# Mutating a minibinder against a GrpB family protein

The target is a GrpB family protein from Chloroflexi bacterium RBG_13_46_14.

Target sequence: MLVDYDPAWPDRFDEMAAWLRNTISPEIALRIEHYGSTAISGLPAKPIIDILMEVPSFYEARRNLIPLFNKPECEYWWYDEHMVFIIRDKSMGVRTHHIHVAPKDHRVWEGLAFRDYLRTHPGEAQRYAALKHELAELHGNDREAYTDLKTDFVREITDKALQHHG

Starting binder sequence: SLKDDLKDALKYMRKNKMNKEEAQEYMNDKKQEFIKEHELDEDEREELQDILYFFMKLVVIVIKSDYSDDAVKLVLELLEDYLKEVEEF

Structure prediction before any mutation:
Amino acid sequence: MLVDYDPAWPDRFDEMAAWLRNTISPEIALRIEHYGSTAISGLPAKPIIDILMEVPSFYEARRNLIPLFNKPECEYWWYDEHMVFIIRDKSMGVRTHHIHVAPKDHRVWEGLAFRDYLRTHPGEAQRYAALKHELAELHGNDREAYTDLKTDFVREITDKALQHHG
Amino acid sequence: SLKDDLKDALKYMRKNKMNKEEAQEYMNDKKQEFIKEHELDEDEREELQDILYFFMKLVVIVIKSDYSDDAVKLVLELLEDYLKEVEEF
Repeated sequence: MLVDYDPAWPDRFDEMAAWLRNTISPEIALRIEHYGSTAISGLPAKPIIDILMEVPSFYEARRNLIPLFNKPECEYWWYDEHMVFIIRDKSMGVRTHHIHVAPKDHRVWEGLAFRDYLRTHPGEAQRYAALKHELAELHGNDREAYTDLKTDFVREITDKALQHHG
Repeated sequence: SLKDDLKDALKYMRKNKMNKEEAQEYMNDKKQEFIKEHELDEDEREELQDILYFFMKLVVIVIKSDYSDDAVKLVLELLEDYLKEVEEF
């Protein structure tokens, strides 16, 4: 399901971000960012828009967001240590958005440093794209090896991105 | 197996007469356990997420029937048929 970069992806993010801003109290929906691979121009990705939204706490997220997304086309799940709301197309049921939700100091915010680094380092973005294409074609033990390389790449780039603050 | 885990989850939900919110929280825990136990990669987690979406829709049917024997039997049959179609997972 890996596809070439679609220049409409930022517009799809903007549309959902506007809806979030118009629907959720500004005391609850604090920061809203385009997240993940669709936020990096030119990068192939699964066509699912990842959004990262800051909330004051998981307690407030549960109280204010779970009821809001209690609809047939929406899901609520935990991904590791943060909440994710999944939006699906009403007619076909395919995933269109992942809304990642976390407080200010959560580790998931490190993904923005990864995003920003790749946005300004096209050679590294091209390396990441090559890993994604290889992984999409592999099975079994070869797939496991490239999955490890992809995980290592993400960690390496994130560490580089965070070093300019330390 | 995923099939056995989902059947056990439904049996557990029935025993405790869980409502939708309780079932969703229970499945959040079971999802995390399955991912960790089987060391699923990103693509496998995405496939699992689609299976759990279908499963939770079946769970809602069972909950609405007040966990009737007929609804549970139907849901288990539908689940088994669905998992055969995604056997490449």

Nothing here has been tested at the bench: all structures and effects on binding are a model's predictions.

## Trial 1: arginine at 20, asparagine at 24

The binder's second helix takes arginine in place of Lys20 and asparagine in place of Gln24. Lys20 hydrogen-bonds to target Asn70, while Gln24 packs against target Tyr76 and bonds to its backbone.

The pair is computed to be unfavorable, so the starting design remains the running best. Arg20 only grazes target Asn70 and Lys71. Asn24 keeps the backbone bond but loses the packing, and binder Tyr53 loses its bond to the backbone of target Pro72. These losses may explain the result, though neither mutation can be singled out.

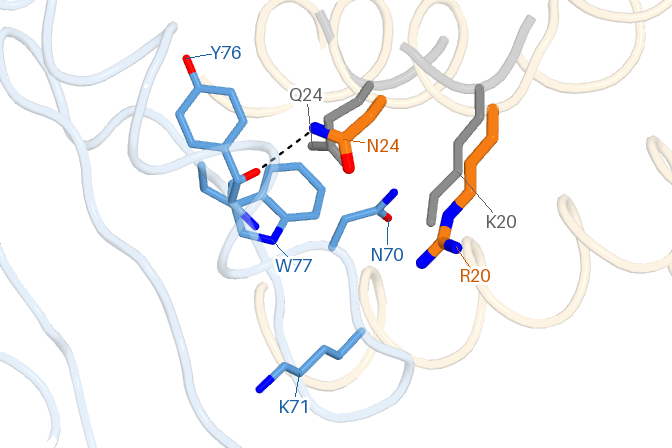
Asn24 and Arg20 with target Asn70, Lys71, Tyr76 and Trp77; old side chains are gray, new ones orange and target residues blue. Here and below, any dashes link polar atoms that lie close in one sampled model; the text goes by what most predictions agree on, which may be fewer bonds.

## Trial 2: threonine at 20, tyrosine at 28, tryptophan at 50

The binder gets threonine in place of Lys20, tyrosine in place of Asn28 and tryptophan in place of Asp50. Lys20 bonds to target Asn70. Asn28, in the second helix, lies against target Trp77 and Trp78 and bonds to the latter's backbone. Asp50, in the third, forms salt bridges with target Arg88 and Arg95.

The predicted effect is strongly negative, and the variant is dropped. It cannot be placed reliably on the target, perhaps because bulky rings replace small polar groups with specific partners.

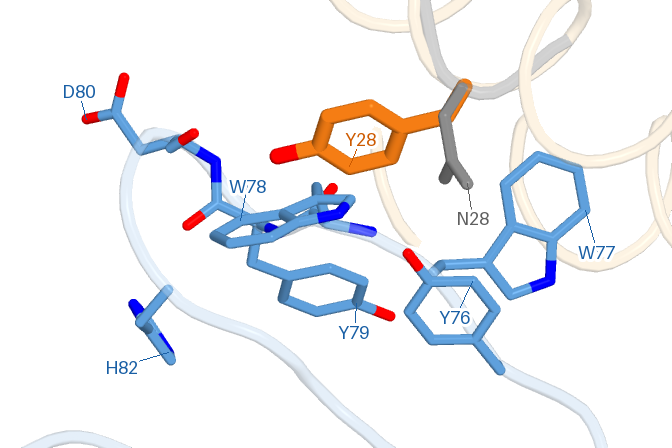
Tyr28, with the variant overlaid on the earlier pose, beside target Tyr76 through Asp80 and His82.

## Trial 3: leucine at 28, glutamine at 50

Here the binder has leucine in place of Asn28, which bonds to the target's Trp78 backbone, and glutamine in place of Asp50, the partner of target Arg88 and Arg95.

This comes out far behind the running best in the prediction, with no dependable binding mode. Leucine is about asparagine's size, but its side chain cannot hydrogen-bond, and glutamine offers the arginines no charge. Either could be responsible.

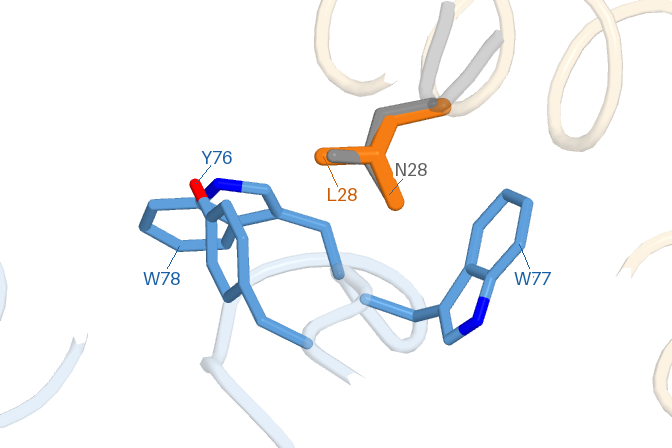
Leu28, with the variant superposed on the earlier pose, near target Tyr76, Trp77 and Trp78.

## Trial 4: threonine at 28, leucine at 56

The mutations are threonine in place of Asn28 and leucine in place of Met56. Both original binder residues rest on target Trp77, from the second and third helices respectively.

The combination is expected to reduce affinity sharply and is set aside. The complex is too uncertain to interpret. Threonine is polar, but may lack the reach and geometry of asparagine's amide.

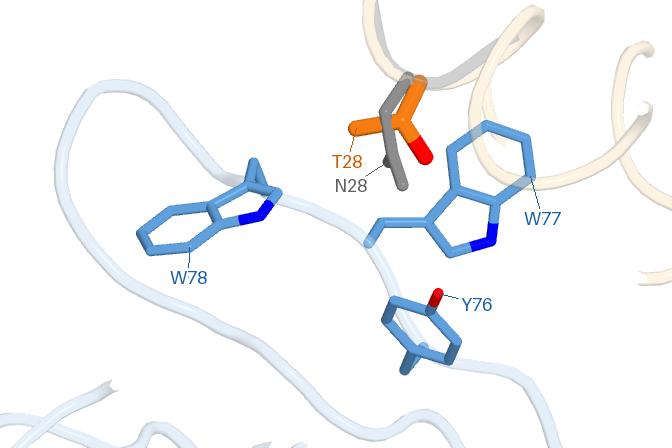
Thr28 with target Tyr76, Trp77 and Trp78.

## Trial 5: arginine at 25, glutamine at 42

Next come arginine in place of Glu25 and glutamine in place of Glu42. Binder Glu25, in the second helix, pairs with target Arg62 and both bonds to and packs against Tyr76. Binder Glu42, in the third, pairs with target Lys150.

The changes are expected to hurt and are not kept. Neither new residue holds a steady contact with the target. Both salt bridges are gone, and Arg62 probably repels the incoming arginine.

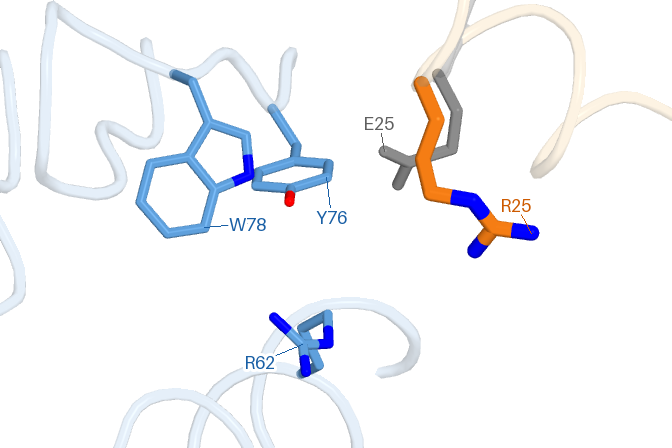
Arg25 with target Arg62, Tyr76 and Trp78.

## Trial 6: arginine at 25, alanine at 52

Arginine in place of Glu25, the partner of target Arg62, now accompanies alanine in place of Leu52, which packs on target Trp77 from the binder's third helix.

The prediction puts this variant far behind, leaving the running best unchanged. No convincing pose emerges. The drop exceeds that of trial 5, which shares the arginine, suggesting that leucine's cover over the tryptophan matters.

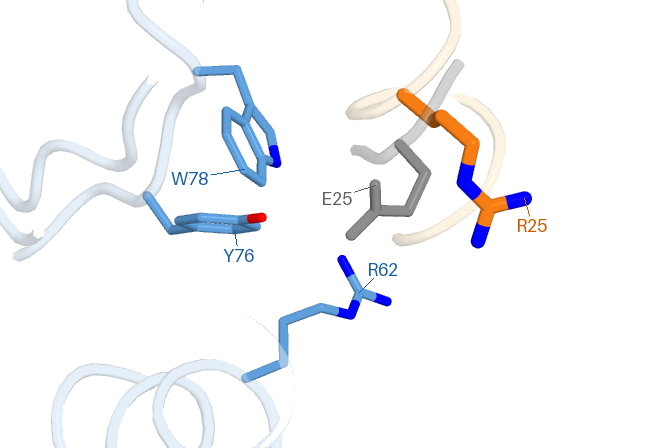
Arg25 beside target Arg62, Tyr76 and Trp78.

## Trial 7: leucine at 25 and 28

The binder receives leucine in place of Glu25 and leucine in place of Asn28. The originals bond to target Tyr76 and the Trp78 backbone respectively, and Glu25 also pairs with Arg62.

This is computed to be highly unfavorable and is discarded. The binder's position becomes uncertain. Although the target is aromatic here, it seems to need polar partners that leucine cannot supply.

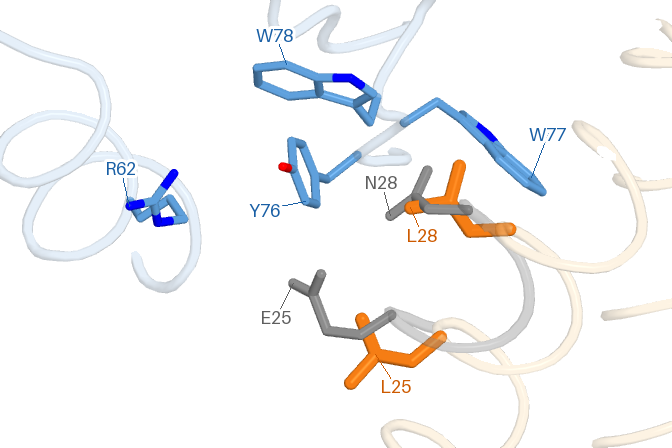
Leu28 and Leu25 with target Arg62, Tyr76, Trp77 and Trp78.

## Trial 8: arginine at 28, glycine at 41

This trial puts arginine in place of Asn28, beside target Trp77 and Trp78, and glycine in place of Asp41, a binder loop residue paired with target Arg143.

A large loss of affinity is expected, so neither is retained. Without a trustworthy complex, we can only infer that arginine fits asparagine's site poorly, or that the lost salt bridge and a floppier loop are costly.

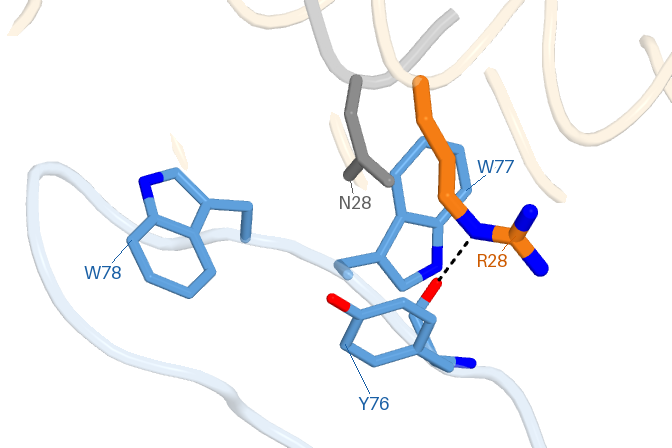
Arg28 with target Tyr76, Trp77 and Trp78.

## Trial 9: serine at 25, phenylalanine at 52

The binder carries serine in place of Glu25, which engages target Arg62 and Tyr76, and phenylalanine in place of Leu52, which touches target Trp77.

Again the predicted effect is strongly negative, and the starting design stands. The docking is unresolved. Serine cannot form the salt bridge, and phenylalanine may crowd the tryptophan.

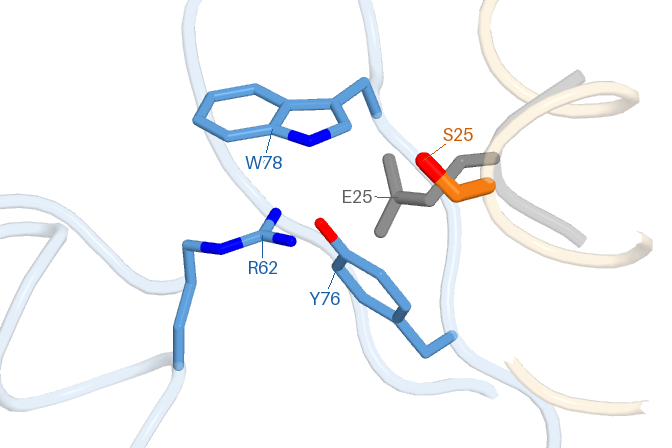
Ser25 with target Arg62, Tyr76 and Trp78.

## Trial 10: tryptophan at 41, methionine at 49

We now have tryptophan in place of Asp41, the partner of target Arg143, and methionine in place of Gln49. From the binder's third helix, Gln49 bonds to target Glu75 and packs against Trp77 and Ile86.

The pair comes out behind in the prediction and goes no further. Binder Trp41 lies on target Arg143, Glu144 and Thr147, and Met49 on target Trp77 and Tyr79, while binder Met56 loses touch with Trp77. The new packing apparently fails to repay the lost polar interactions.

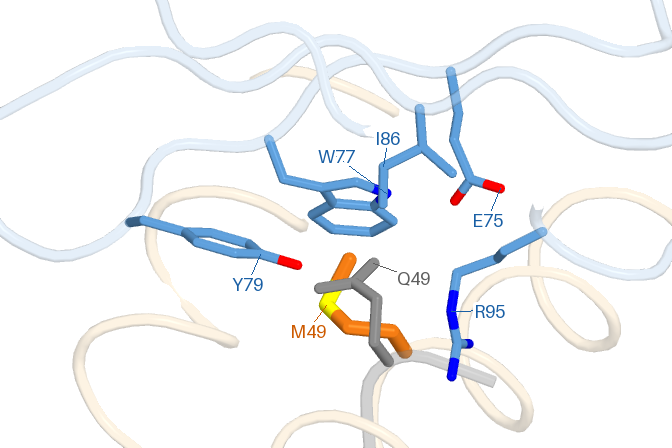
Met49 with target Glu75, Trp77, Tyr79, Ile86 and Arg95.

## Trial 11: asparagine at 24, aspartate at 25, lysine at 65

The binder takes asparagine in place of Gln24, aspartate in place of Glu25 and lysine in place of Ser65. The first two contact target Tyr76, with Glu25 also reaching Arg62. Ser65, in the third helix, has no lasting target contact.

The set is computed to be favorable and becomes the running best. Asn24 keeps its backbone bond and, unlike in trial 1, its packing. Asp25 retains the salt bridge and hydrogen bond, though not the packing, and binder Glu21 now pairs with target Arg62 too. Lys65 stays clear of the target. Shorter side chains with the same chemistry may seat the helix better, but no mutation is tested alone.

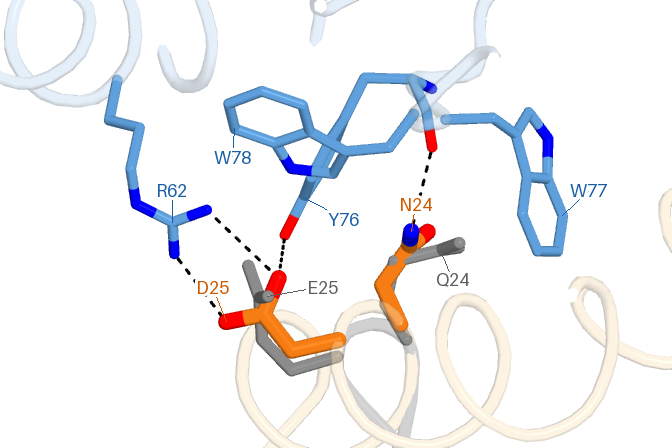
Asp25 and Asn24 with target Arg62, Tyr76, Trp77 and Trp78.

## Trial 12: isoleucine at 21, phenylalanine at 31

The second helix gets isoleucine in place of Glu21 and phenylalanine in place of Lys31. Binder Glu21 pairs with target Arg62 and bonds through its backbone to Tyr76. Lys31 lies along target Trp77 and bonds to the Trp78 backbone.

Together they are expected to enhance affinity, and both join the running best. Ile21 packs on target Ile66 and Asn70, and Phe31 on Trp77. Binder Lys20 shifts from target Asn70 to the backbones of Lys71 and Cys74. Better nonpolar packing plausibly outweighs the polar bonds given up, especially with Asp25 still serving Arg62.

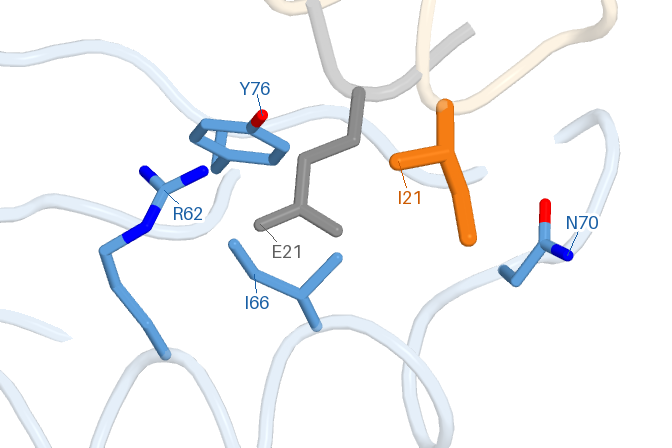
Ile21 with target Arg62, Ile66, Asn70 and Tyr76.

## Trial 13: tyrosine at 60, glycine at 87

The mutations are tyrosine in place of Val60 and glycine in place of Glu87, in the binder's third and fourth helices. Neither original steadily touches the target.

The predicted effect is negative, and the running best stays. The replacements make no steady contact either, although binder Lys20 and Ile21 lose some of theirs. The cause is unclear; a disturbed binder fold is one possibility.

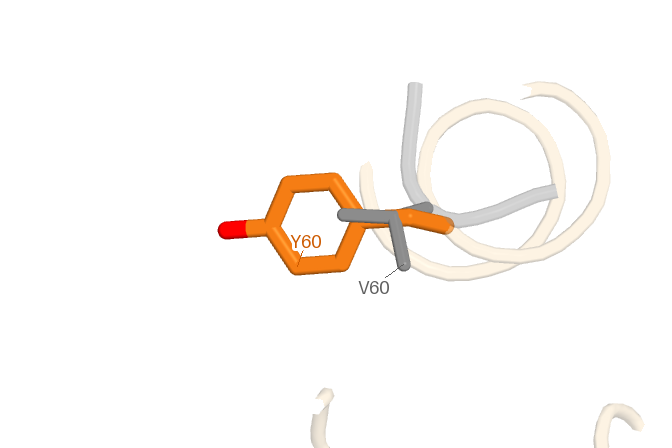
Tyr60, with no target residue near enough to show.

## Trial 14: tryptophan at 25, phenylalanine at 28

This variant has tryptophan in place of Asp25, which holds target Arg62 and Tyr76, and phenylalanine in place of Asn28, which now bonds to the backbones of target Tyr76 and Trp78.

It is expected to hurt badly and is abandoned. No credible arrangement is found. The rings probably crowd the target strand while removing the bonds that align the helix along it.

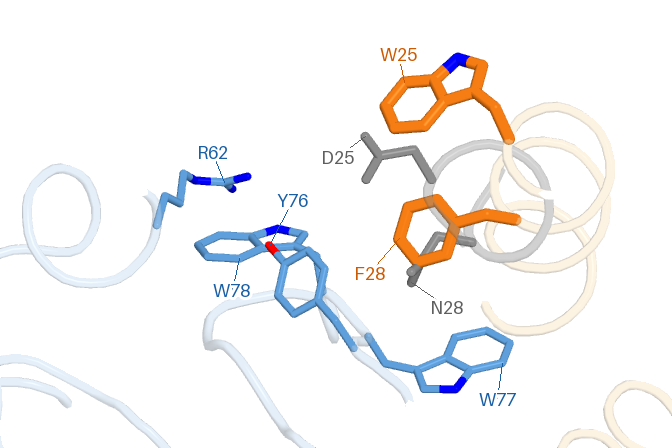
Phe28 and Trp25 with target Arg62, Tyr76, Trp77 and Trp78.

## Trial 15: arginine at 20, histidine at 32

The second helix takes arginine in place of Lys20, which bonds to the backbones of target Lys71 and Cys74, and histidine in place of Gln32, which bonds to that of target Trp78.

The variant comes out ahead in the prediction and becomes the running best. Arg20 bonds to target Asn70 and spreads across Asn70, Lys71 and Pro72, while His32 preserves the backbone bond. Binder Asn28 and Asp41 gain packing on target Trp78 and Thr147 respectively. Arginine sits more snugly than in trial 1, perhaps because its neighbors have changed, though histidine may share the credit.

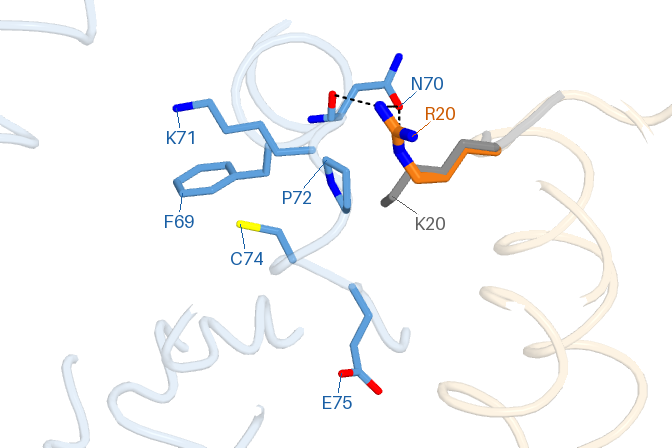
Arg20 with target Phe69, Asn70, Lys71, Pro72, Cys74 and Glu75.

## The resulting design

The overall best combines the mutations of trials 11, 12 and 15. It comes out far ahead of the start in the prediction, with a confidently modelled interface.

Final sequence: SLKDDLKDALKYMRKNKMNRIEANDYMNDKFHEFIKEHELDEDEREELQDILYFFMKLVVIVIKKDYSDDAVKLVLELLEDYLKEVEEF

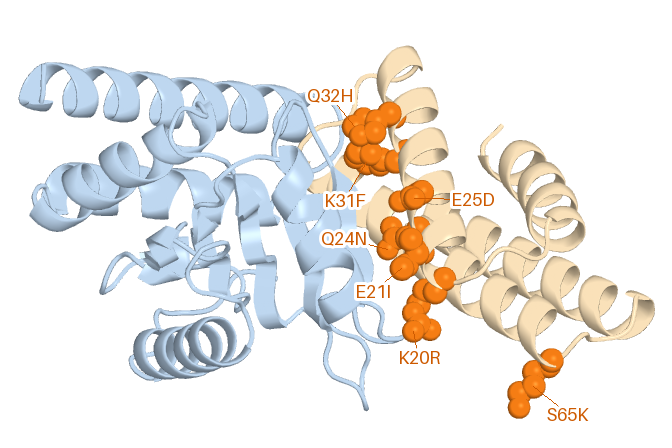
The final complex, with the target pale blue, the binder pale orange and side chains that differ from the start as orange spheres.

## What this target wants

The predictions favor small polar side chains along the target's Tyr76 to Trp78 strand: asparagine at binder positions 24 and 28 to bond to its backbone, and an acid at 25 for Arg62. Every variant that replaces Asn28 falls far behind, and every one that removes the acid at 25 loses ground, though always alongside other mutations.

Around these, the predictions favor nonpolar cover of target Trp77 by binder Met27, Phe31 and Leu52, and of target Ile66 by Ile21. Binder Arg20 and Tyr53 meet the target loop around Pro72, while Gln49 and His32 add hydrogen bonds. Acids at binder positions 41, 43, 46 and 50 complement target Lys46, Arg88, Arg95 and Arg143.

The changes to avoid, by these predictions, are a positive charge facing target Arg62, bulky or greasy groups at binder positions 25 and 28, and stripping acids from the target's basic patch.